Mutations in an antibody Fv directed at the RimM PRC barrel

The target was the PRC barrel domain of ribosome maturation factor RimM from Halalkalibacterium halodurans.

Target sequence: EGEFFYHEIIGCSVVTIAGEELGKVKEILSPGANDVWVVQCRRGGKDLLIPYIEQVVKQVDLEKQQITIEPMEGL

Starting Fv, numbered sequentially along each chain: VH: EVKLQESGPSLVKPSQTLSLTCSVTGDPITFFAYSWIRQFPGNRLEYMGFVKYDGSTYYNPSLKSRISITRDTSKNQYYLDLNSVTTEDTAVYYCANSQGDYWGQGTTVTVSS VL: DIELTQSPATLSVTPGNSVSISCRASQSVTYDGKIAMLFWYQQKSHESPRLLIKYAFALDSGIPSRFSGSGSGTDFTLSINSVETEDLAVYFCQQGFDGRHTFGGGTKLEIK

Computed backbone of the complex, before any changes:
């Protein structure tokens, strides 16, 4: 329920809670239990690194292949 | 690709207000938080504060009575005002996105009579 | 606020050798026991800081793999495997727990 296979997450679109599309997940970094999702930004530039914690990842909709994030305080 | 650039005076007299502008290109400043950070002689870095995507702010408590961070989303700029400066405020001032990926080149501000 | 103590303040290394830089936080910087809001920067002379490591372990885009980060709780380490002459810089840790960002005092890496 809060657990996803990597192939289900890679390729998902990433949007902010305001609806702004940031890019797509291209890779997951997982040193043990802590995942960081690497997002290739649609505007170019450096990849965006999203920590998979409830303070940041607000919704994962696998049917829409869309992930909704809220940037953390000071992110 | 996001680019940030600081602008403003390089010399400010004691007791005056230091005002700086950060111009951001690449992303709207409403996507993430954007920060002001300064570096004193001797390399010490101090995080001054940030403005969030929704316009709310955080200020370092050591500066709380003197600092104001504002923005103009139509110009994609955000601003630093630091009141009542002293020579101890002499530093290189950086704007940066709060994730730390993108920094301006920095602007040196000297506070001197 | 959360104090970050870096050690050593200065270290000197022959190219090809490895080094580690310690950052100790006065309290935990980890959300929910999962992700540490601990970051590492490199600053070369006359340049802005450059982000190396996010979340204690994750290399930022374009950072050489000889850099790595580790640690949990309050104790964190930046490691540079096989130091190169271009690694001459000051290294800073930074935490962002609860939006209350602070920096460590820096570690100056000198190349012999």
């Amino acid at each position: 329920e809060g657990e996803f296979f990597y192939h289900e997450i890679i390729g998902c679109s990433v949007v902010t809670i305001a609806g702004e599309e940031l890019g797509k997940v291209k890779e997951i970094l997982s040193p043990g239990a802590n995942d960081v999702w690497v997002v290739q930004c649609r505007r170019g530039g450096k990849d965006l690194l999203i920590p998979y914690i409830e303070q940041v990842v607000k919704q994962v909709d696998l049917e829409k292949q869309q992930i909704t994030i809220e940037p953390m305080e000071g992110l | 690709e996001v680019k940030l650039q600081e602008s403003g005076p390089s010399l400010v007299k004691p007791s005056q207000t230091l005002s700086l502008t950060c111009s951001v290109t690449g992303d709207p400043i409403t996507f993430f938080a954007y920060s002001w950070i300064r570096q004193f002689p001797g390399n010490r870095l101090e995080y001054m504060g940030f403005v969030k995507y929704d316009g709310s702010t955080y200020y370092n408590p050591s500066l709380k009575s003197r600092i104001s961070i504002t923005r103009d989303t139509s110009k994609n700029q955000y601003y630093l005002d630091l009141n009542s400066v002293t020579t101890e405020d002499t530093a290189v001032y950086y704007c940066a996105n709060s994730q730390g990926d993108y920094w301006g080149q920095g602007t040196t501000v000297t506070v001197s009579s | 606020d959360i104090e970050l103590t870096q050690s050593p303040a200065t270290l000197s290394v022959t190219p090809g050798n490895s080094v580690s830089i310690s950052c100790r936080a006065s309290q935990s910087v980890t959300y929910d026991g999962k992700i540490a809001m601990l970051f590492w920067y490199q600053q070369k002379s006359h340049e802005s800081p450059r982000l190396l490591i996010k979340y204690a372990f994750a290399l930022d885009s374009g950072i050489p793999s000889r850099f790595s980060g580790s640690g949990s709780g309050t104790d964190f380490t930046l490691s540079i495997n096989s130091v190169e002459t271009e690694d001459l810089a000051v290294y800073f840790c930074q935490q962002g727990f609860d939006g209350r960002h602070t920096f460590g005092g820096g570690t100056k890496l000198e190349i012999k």

None of these antibodies was made or assayed, and all structures and binding effects are predictions.

L:Asp32Leu, when compared with the starting template, produced much looser predicted binding (H: and L: mark the heavy and light chains; target residues have no prefix). This CDR-L1 aspartate had hydrogen-bonded to Gln55, and the mutant could not be docked reliably. Losing that bond may have outweighed any relief of repulsion from nearby Glu54.

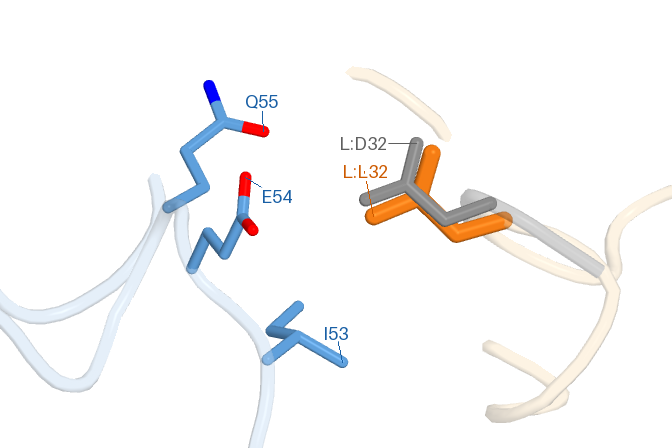
L:Asp32Leu, with the old side chain in gray, the new one in orange and target residues Ile53, Glu54 and Gln55 in blue. Here and below, any dashes link polar atoms that lie close in one sampled model; the description keeps to bonds found in a majority of the models.

For L:Phe57Gln/L:Gly96Asn, the prediction was a large setback. L:Phe57 in CDR-L2 had rested on Pro31 and Val36, while L:Gly96 in CDR-L3 only grazed Glu73. No dependable complex emerged. A polar amide probably suited the hydrophobic patch poorly, although the mutations were not separated.

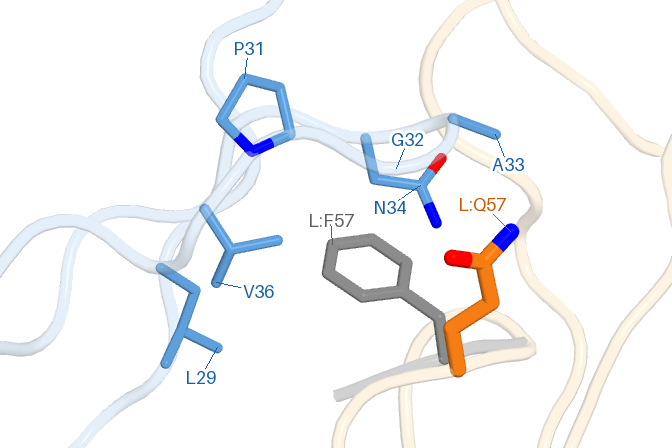
L:Phe57Gln with target residues Leu29, Pro31, Asn34 and Val36.

In CDR-H1, H:Phe31Ile strengthened modelled binding and gave the new template. Phenylalanine had contacted Glu20, Leu22 and Arg43, whereas the smaller isoleucine reached only Glu20. The contacts did not explain the gain.

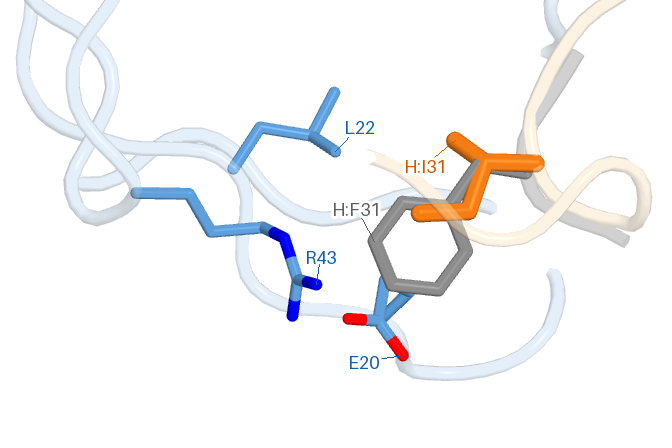
H:Phe31Ile with target residues Glu20, Leu22 and Arg43.

H:Asp101Gln/L:Tyr31Lys produced tighter predicted binding than the template, and both mutations were carried forward. In CDR-H3, glutamine stayed against Lys46, but a backbone hydrogen bond to that residue gave way to a bond with the Asp47 backbone. In CDR-L1, lysine kept the tyrosine's contacts with Ile53 and Gln55, lost Met72 and added a hydrogen bond to Gln55. L:Lys34 also gained contact with Ile53. Both mutations made the binder more positive, which may have suited this acidic target, but neither could be credited alone.

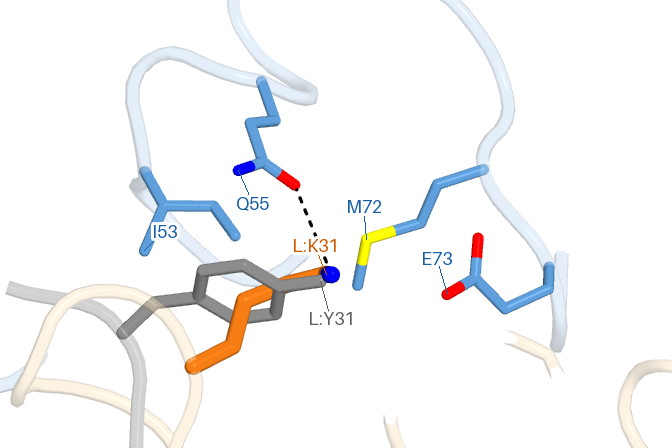
L:Tyr31Lys with target residues Ile53, Gln55 and Met72.

H:Tyr102Asp/L:Gly99Arg amounted to a predicted setback. The CDR-H3 tyrosine had lain against Lys46 and hydrogen-bonded to its backbone, whereas aspartate made no lasting contact. Arginine in CDR-L3, like the glycine before it, hardly reached Glu73. Contacts of H:Pro28 with Arg43 and H:Phe32 with Leu22 disappeared, as did the bond from L:Ser61 to the Asp47 backbone. Removal of the tyrosine was a plausible but unisolated cause.

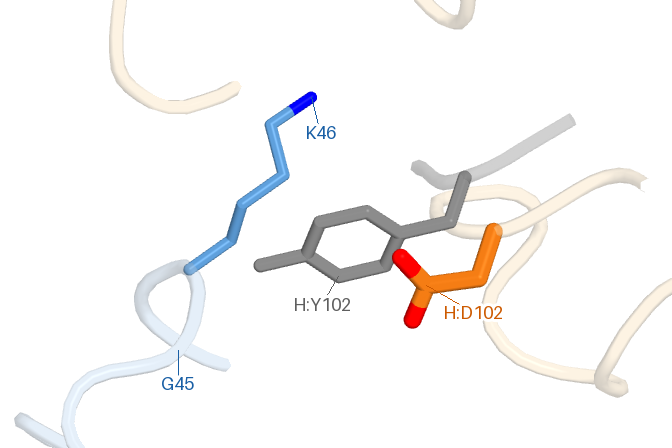
H:Tyr102Asp with target residues Gly45 and Lys46.

In CDR-L2, L:Tyr55Leu greatly weakened computed binding. Tyrosine had covered Val36, Leu49 and Pro51 on the target's strands, and the mutant had no well-defined binding mode. Hydrophobicity alone was apparently no substitute for the broad ring.

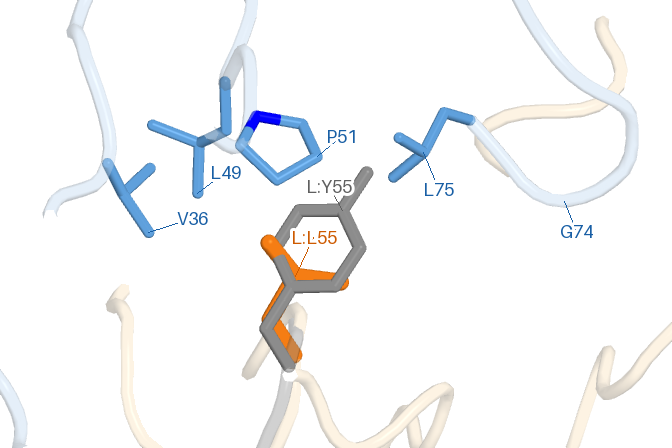
L:Tyr55Leu with target residues Val36, Leu49 and Pro51.

L:Phe57Val was predicted to bind far more loosely than the template. Valine retained Pro31 but lost Val36, suggesting that the position needed a side chain large enough to span both, in keeping with the earlier glutamine mutant if that side chain also had to be nonpolar.

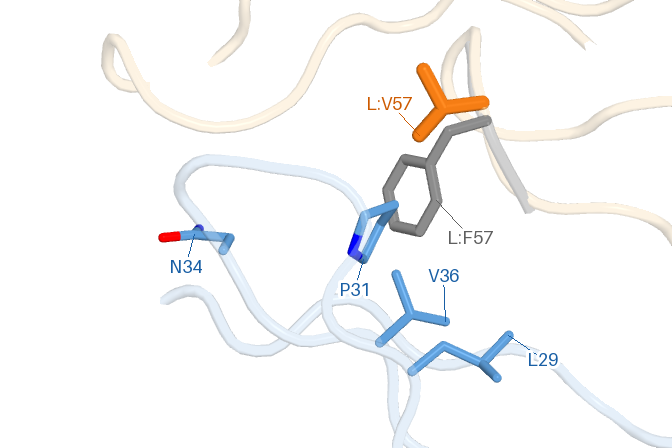
L:Phe57Val with target residues Pro31 and Val36.

The computed result for L:Tyr55Asn was a large setback. With a small amide replacing the ring over Val36, Leu49 and Pro51, the Fv could not be placed with confidence. Together with the leucine mutant, this pointed to a need for aromatic bulk.

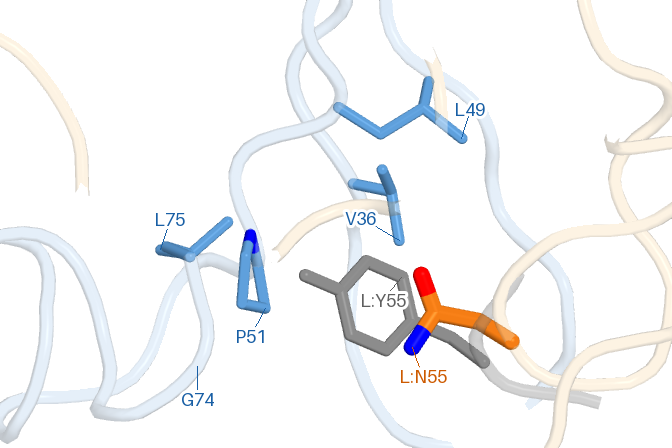
L:Tyr55Asn with target residues Val36, Leu49 and Pro51.

In CDR-L1, L:Ile35Thr left predicted binding about as it was and was not adopted. Threonine preserved the packing against Pro51 and Ile53 and added a hydrogen bond to Asn34. Elsewhere, H:Ala33 met Glu73, H:Tyr47 met Leu75 and H:Ser35 bonded to the Leu75 backbone. These additions brought no net benefit, perhaps because burying a hydroxyl carried its own cost.

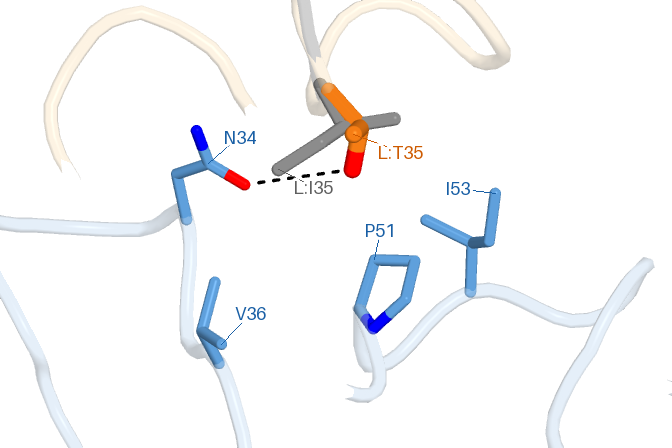
L:Ile35Thr with target residues Asn34, Pro51 and Ile53.

H:Ala33Leu, compared with the template, produced looser modelled binding. The CDR-H1 alanine had only brushed Leu75, whereas leucine pressed against Glu73. H:Asp27 gained packing against Arg43, but H:Pro28 lost Arg43 and H:Ile31 lost Glu20, suggesting that the added bulk displaced the loop.

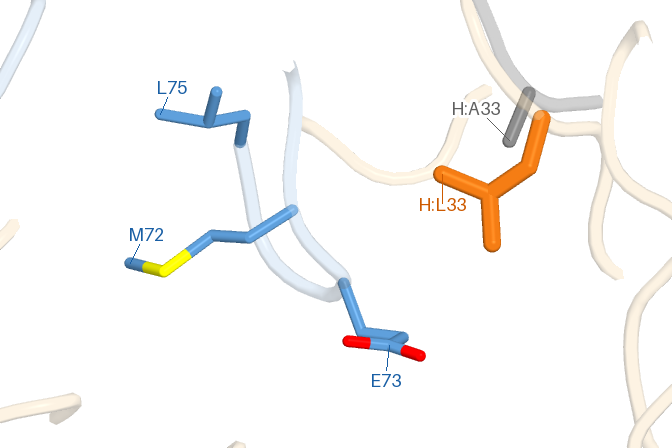
H:Ala33Leu with target residues Met72, Glu73 and Leu75.

For H:Pro28Arg/L:Gly96Arg, the prediction was a severe setback. The CDR-H1 proline had leaned on Arg43, and its replacement found no stable partner. L:Arg96 contacted Gly74 and bonded to its backbone, in place of glycine's marginal contact with Glu73, while L:Lys31 lost its packing against Gln55. Repulsion from Arg43 or altered loop shapes could have contributed, since both proline and glycine have unusual backbone preferences.

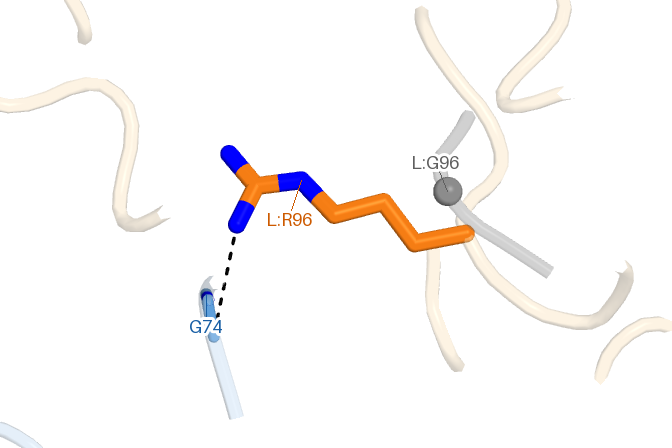
L:Gly96Arg with target residue Gly74.

In CDR-H2, H:Lys52Ser strengthened predicted binding and entered the template. Neither side chain touched the target consistently, and the contacts of H:Pro28 with Arg43 and L:Lys31 with Ile53 were lost. The interface therefore offered no direct explanation.

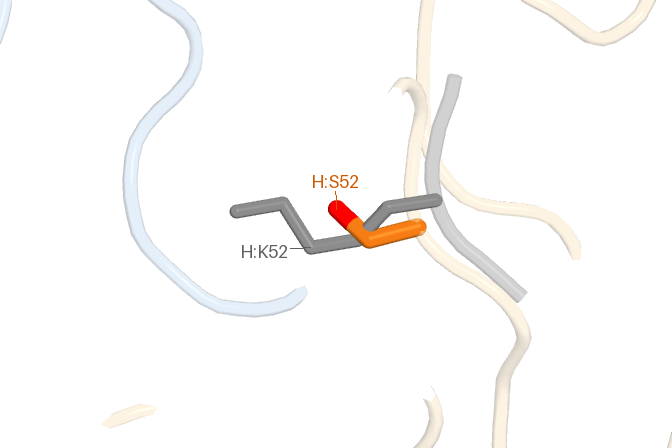
H:Lys52Ser, with no target residue near enough to be drawn.

H:Phe32Tyr/L:Ala58Leu produced much looser computed binding than the new template. H:Phe32 in CDR-H1 had sat among Leu22, Leu48, Pro71 and Leu75, and L:Ala58 in CDR-L2 had lightly touched Leu29 and Leu49. The mutant gave no reliable complex. Either a hydroxyl in the hydrophobic pocket or crowding by leucine might have been responsible.

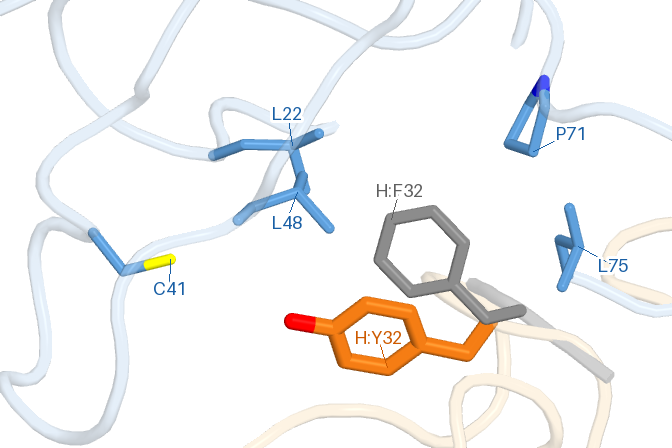
H:Phe32Tyr with target residues Leu22, Leu48, Pro71 and Leu75.

L:Ile35Asn amounted to a large predicted setback. Asparagine still contacted Pro51 and Ile53, but Leu75 lost both its packing with H:Phe32 and its backbone hydrogen bond with H:Ala33. Because threonine had been tolerated, the beta-branched shape it shares with isoleucine may have mattered more than strict hydrophobicity.

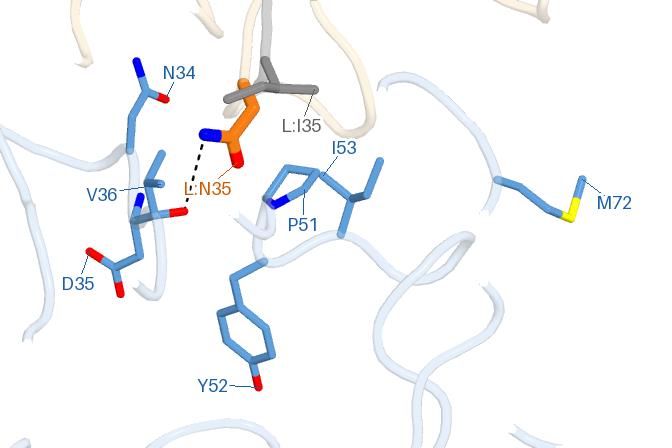
L:Ile35Asn with target residues Asn34, Pro51 and Ile53.

In CDR-L3, L:Gly99Asn left modelled binding essentially unchanged, and the template was retained. Glycine had skirted Glu73 and Gly74, and asparagine made no persistent contact, as expected of a peripheral position.

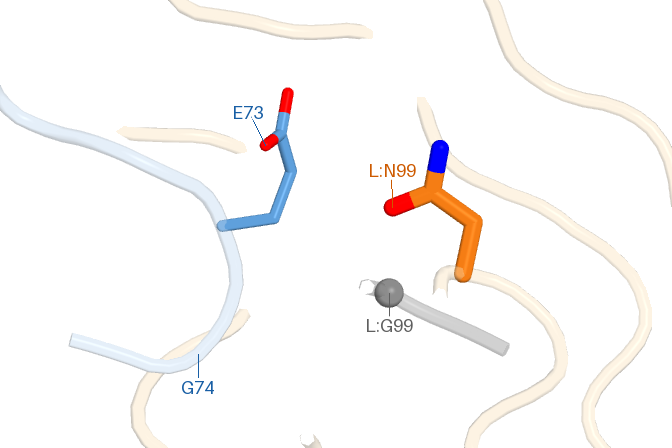
L:Gly99Asn with target residues Glu73 and Gly74.

H:Phe32Leu/L:Phe57Thr was predicted to bind much more loosely than the template. Leucine kept Leu48, Pro71 and Leu75 but no longer reached Leu22, while threonine held neither Pro31 nor Val36. The Fv shifted, and H:Tyr53 lost its hydrogen bond to Glu70. Given the valine result, removing L:Phe57 might have been enough, so the cost of H:Phe32Leu remained uncertain.

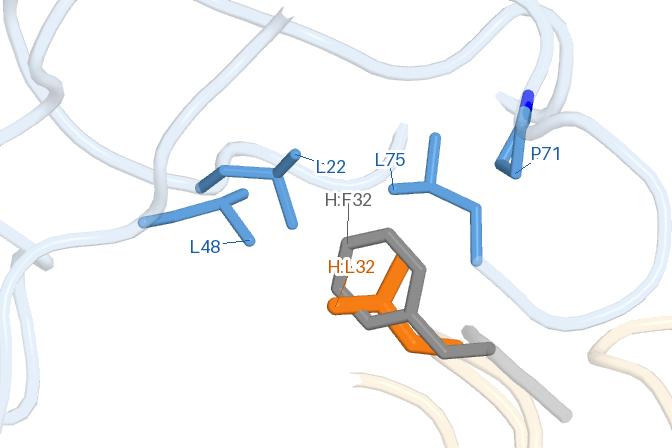
H:Phe32Leu with target residues Leu22, Leu48, Pro71 and Leu75.

The computed result for H:Asp27Tyr was a setback. This CDR-H1 mutation traded a salt bridge with Arg43 for packing against the same residue. New contacts of H:Pro28 with Arg43 and H:Phe50 with Glu73 did not compensate, suggesting that charge pairing was worth more here than added surface.

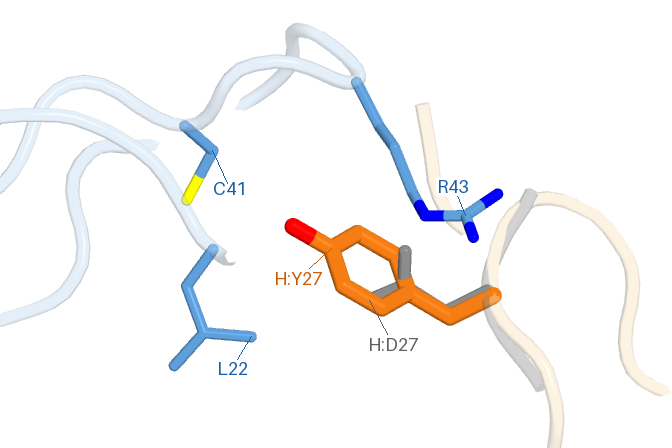
H:Asp27Tyr with target residues Leu22, Cys41 and Arg43.

The best design combined H:Phe31Ile/H:Lys52Ser/H:Asp101Gln/L:Tyr31Lys. It was predicted to bind far better than the starting Fv, with a confidently modelled interface.

Final sequence: VH: EVKLQESGPSLVKPSQTLSLTCSVTGDPITIFAYSWIRQFPGNRLEYMGFVSYDGSTYYNPSLKSRISITRDTSKNQYYLDLNSVTTEDTAVYYCANSQGQYWGQGTTVTVSS VL: DIELTQSPATLSVTPGNSVSISCRASQSVTKDGKIAMLFWYQQKSHESPRLLIKYAFALDSGIPSRFSGSGSGTDFTLSINSVETEDLAVYFCQQGFDGRHTFGGGTKLEIK

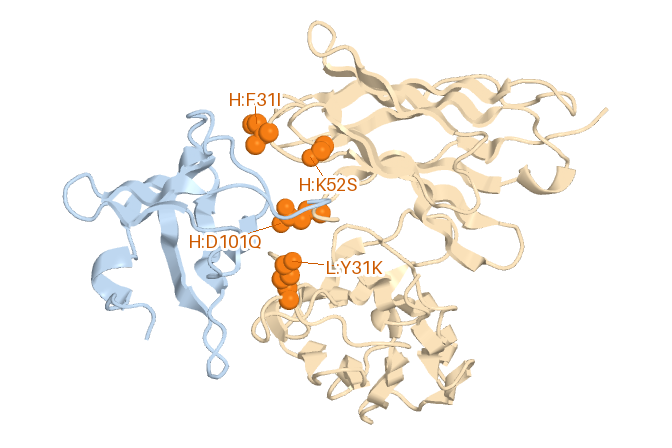
The final complex, with the target in pale blue, the binder in pale orange and the mutated side chains as orange spheres.

Overall, the predictions favored aromatic side chains on the target's hydrophobic surfaces: L:Tyr55 over Leu49 and Pro51, and L:Phe57 across Pro31 and Val36. H:Phe32 appeared to serve similarly among Leu22, Leu48, Pro71 and Leu75, although it was changed only in double mutants. A beta-branched residue was preferred at L:35, and a small one at H:33, whose backbone bonded to Leu75.

Around this core, the models favored polar partners, notably H:Asp27 for Arg43 and L:Asp32 near Gln55. Paired mutations also supported keeping H:Tyr102 against Lys46 and combining H:Gln101 with L:Lys31 for hydrogen bonds to the Asp47 backbone and Gln55. Isoleucine at H:31 and serine at H:52 helped for unclear reasons. The predictions argued against shrinking the CDR-L2 rings, enlarging H:Ala33, placing asparagine at L:35, or exchanging H:Asp27 or L:Asp32 for bulky uncharged residues.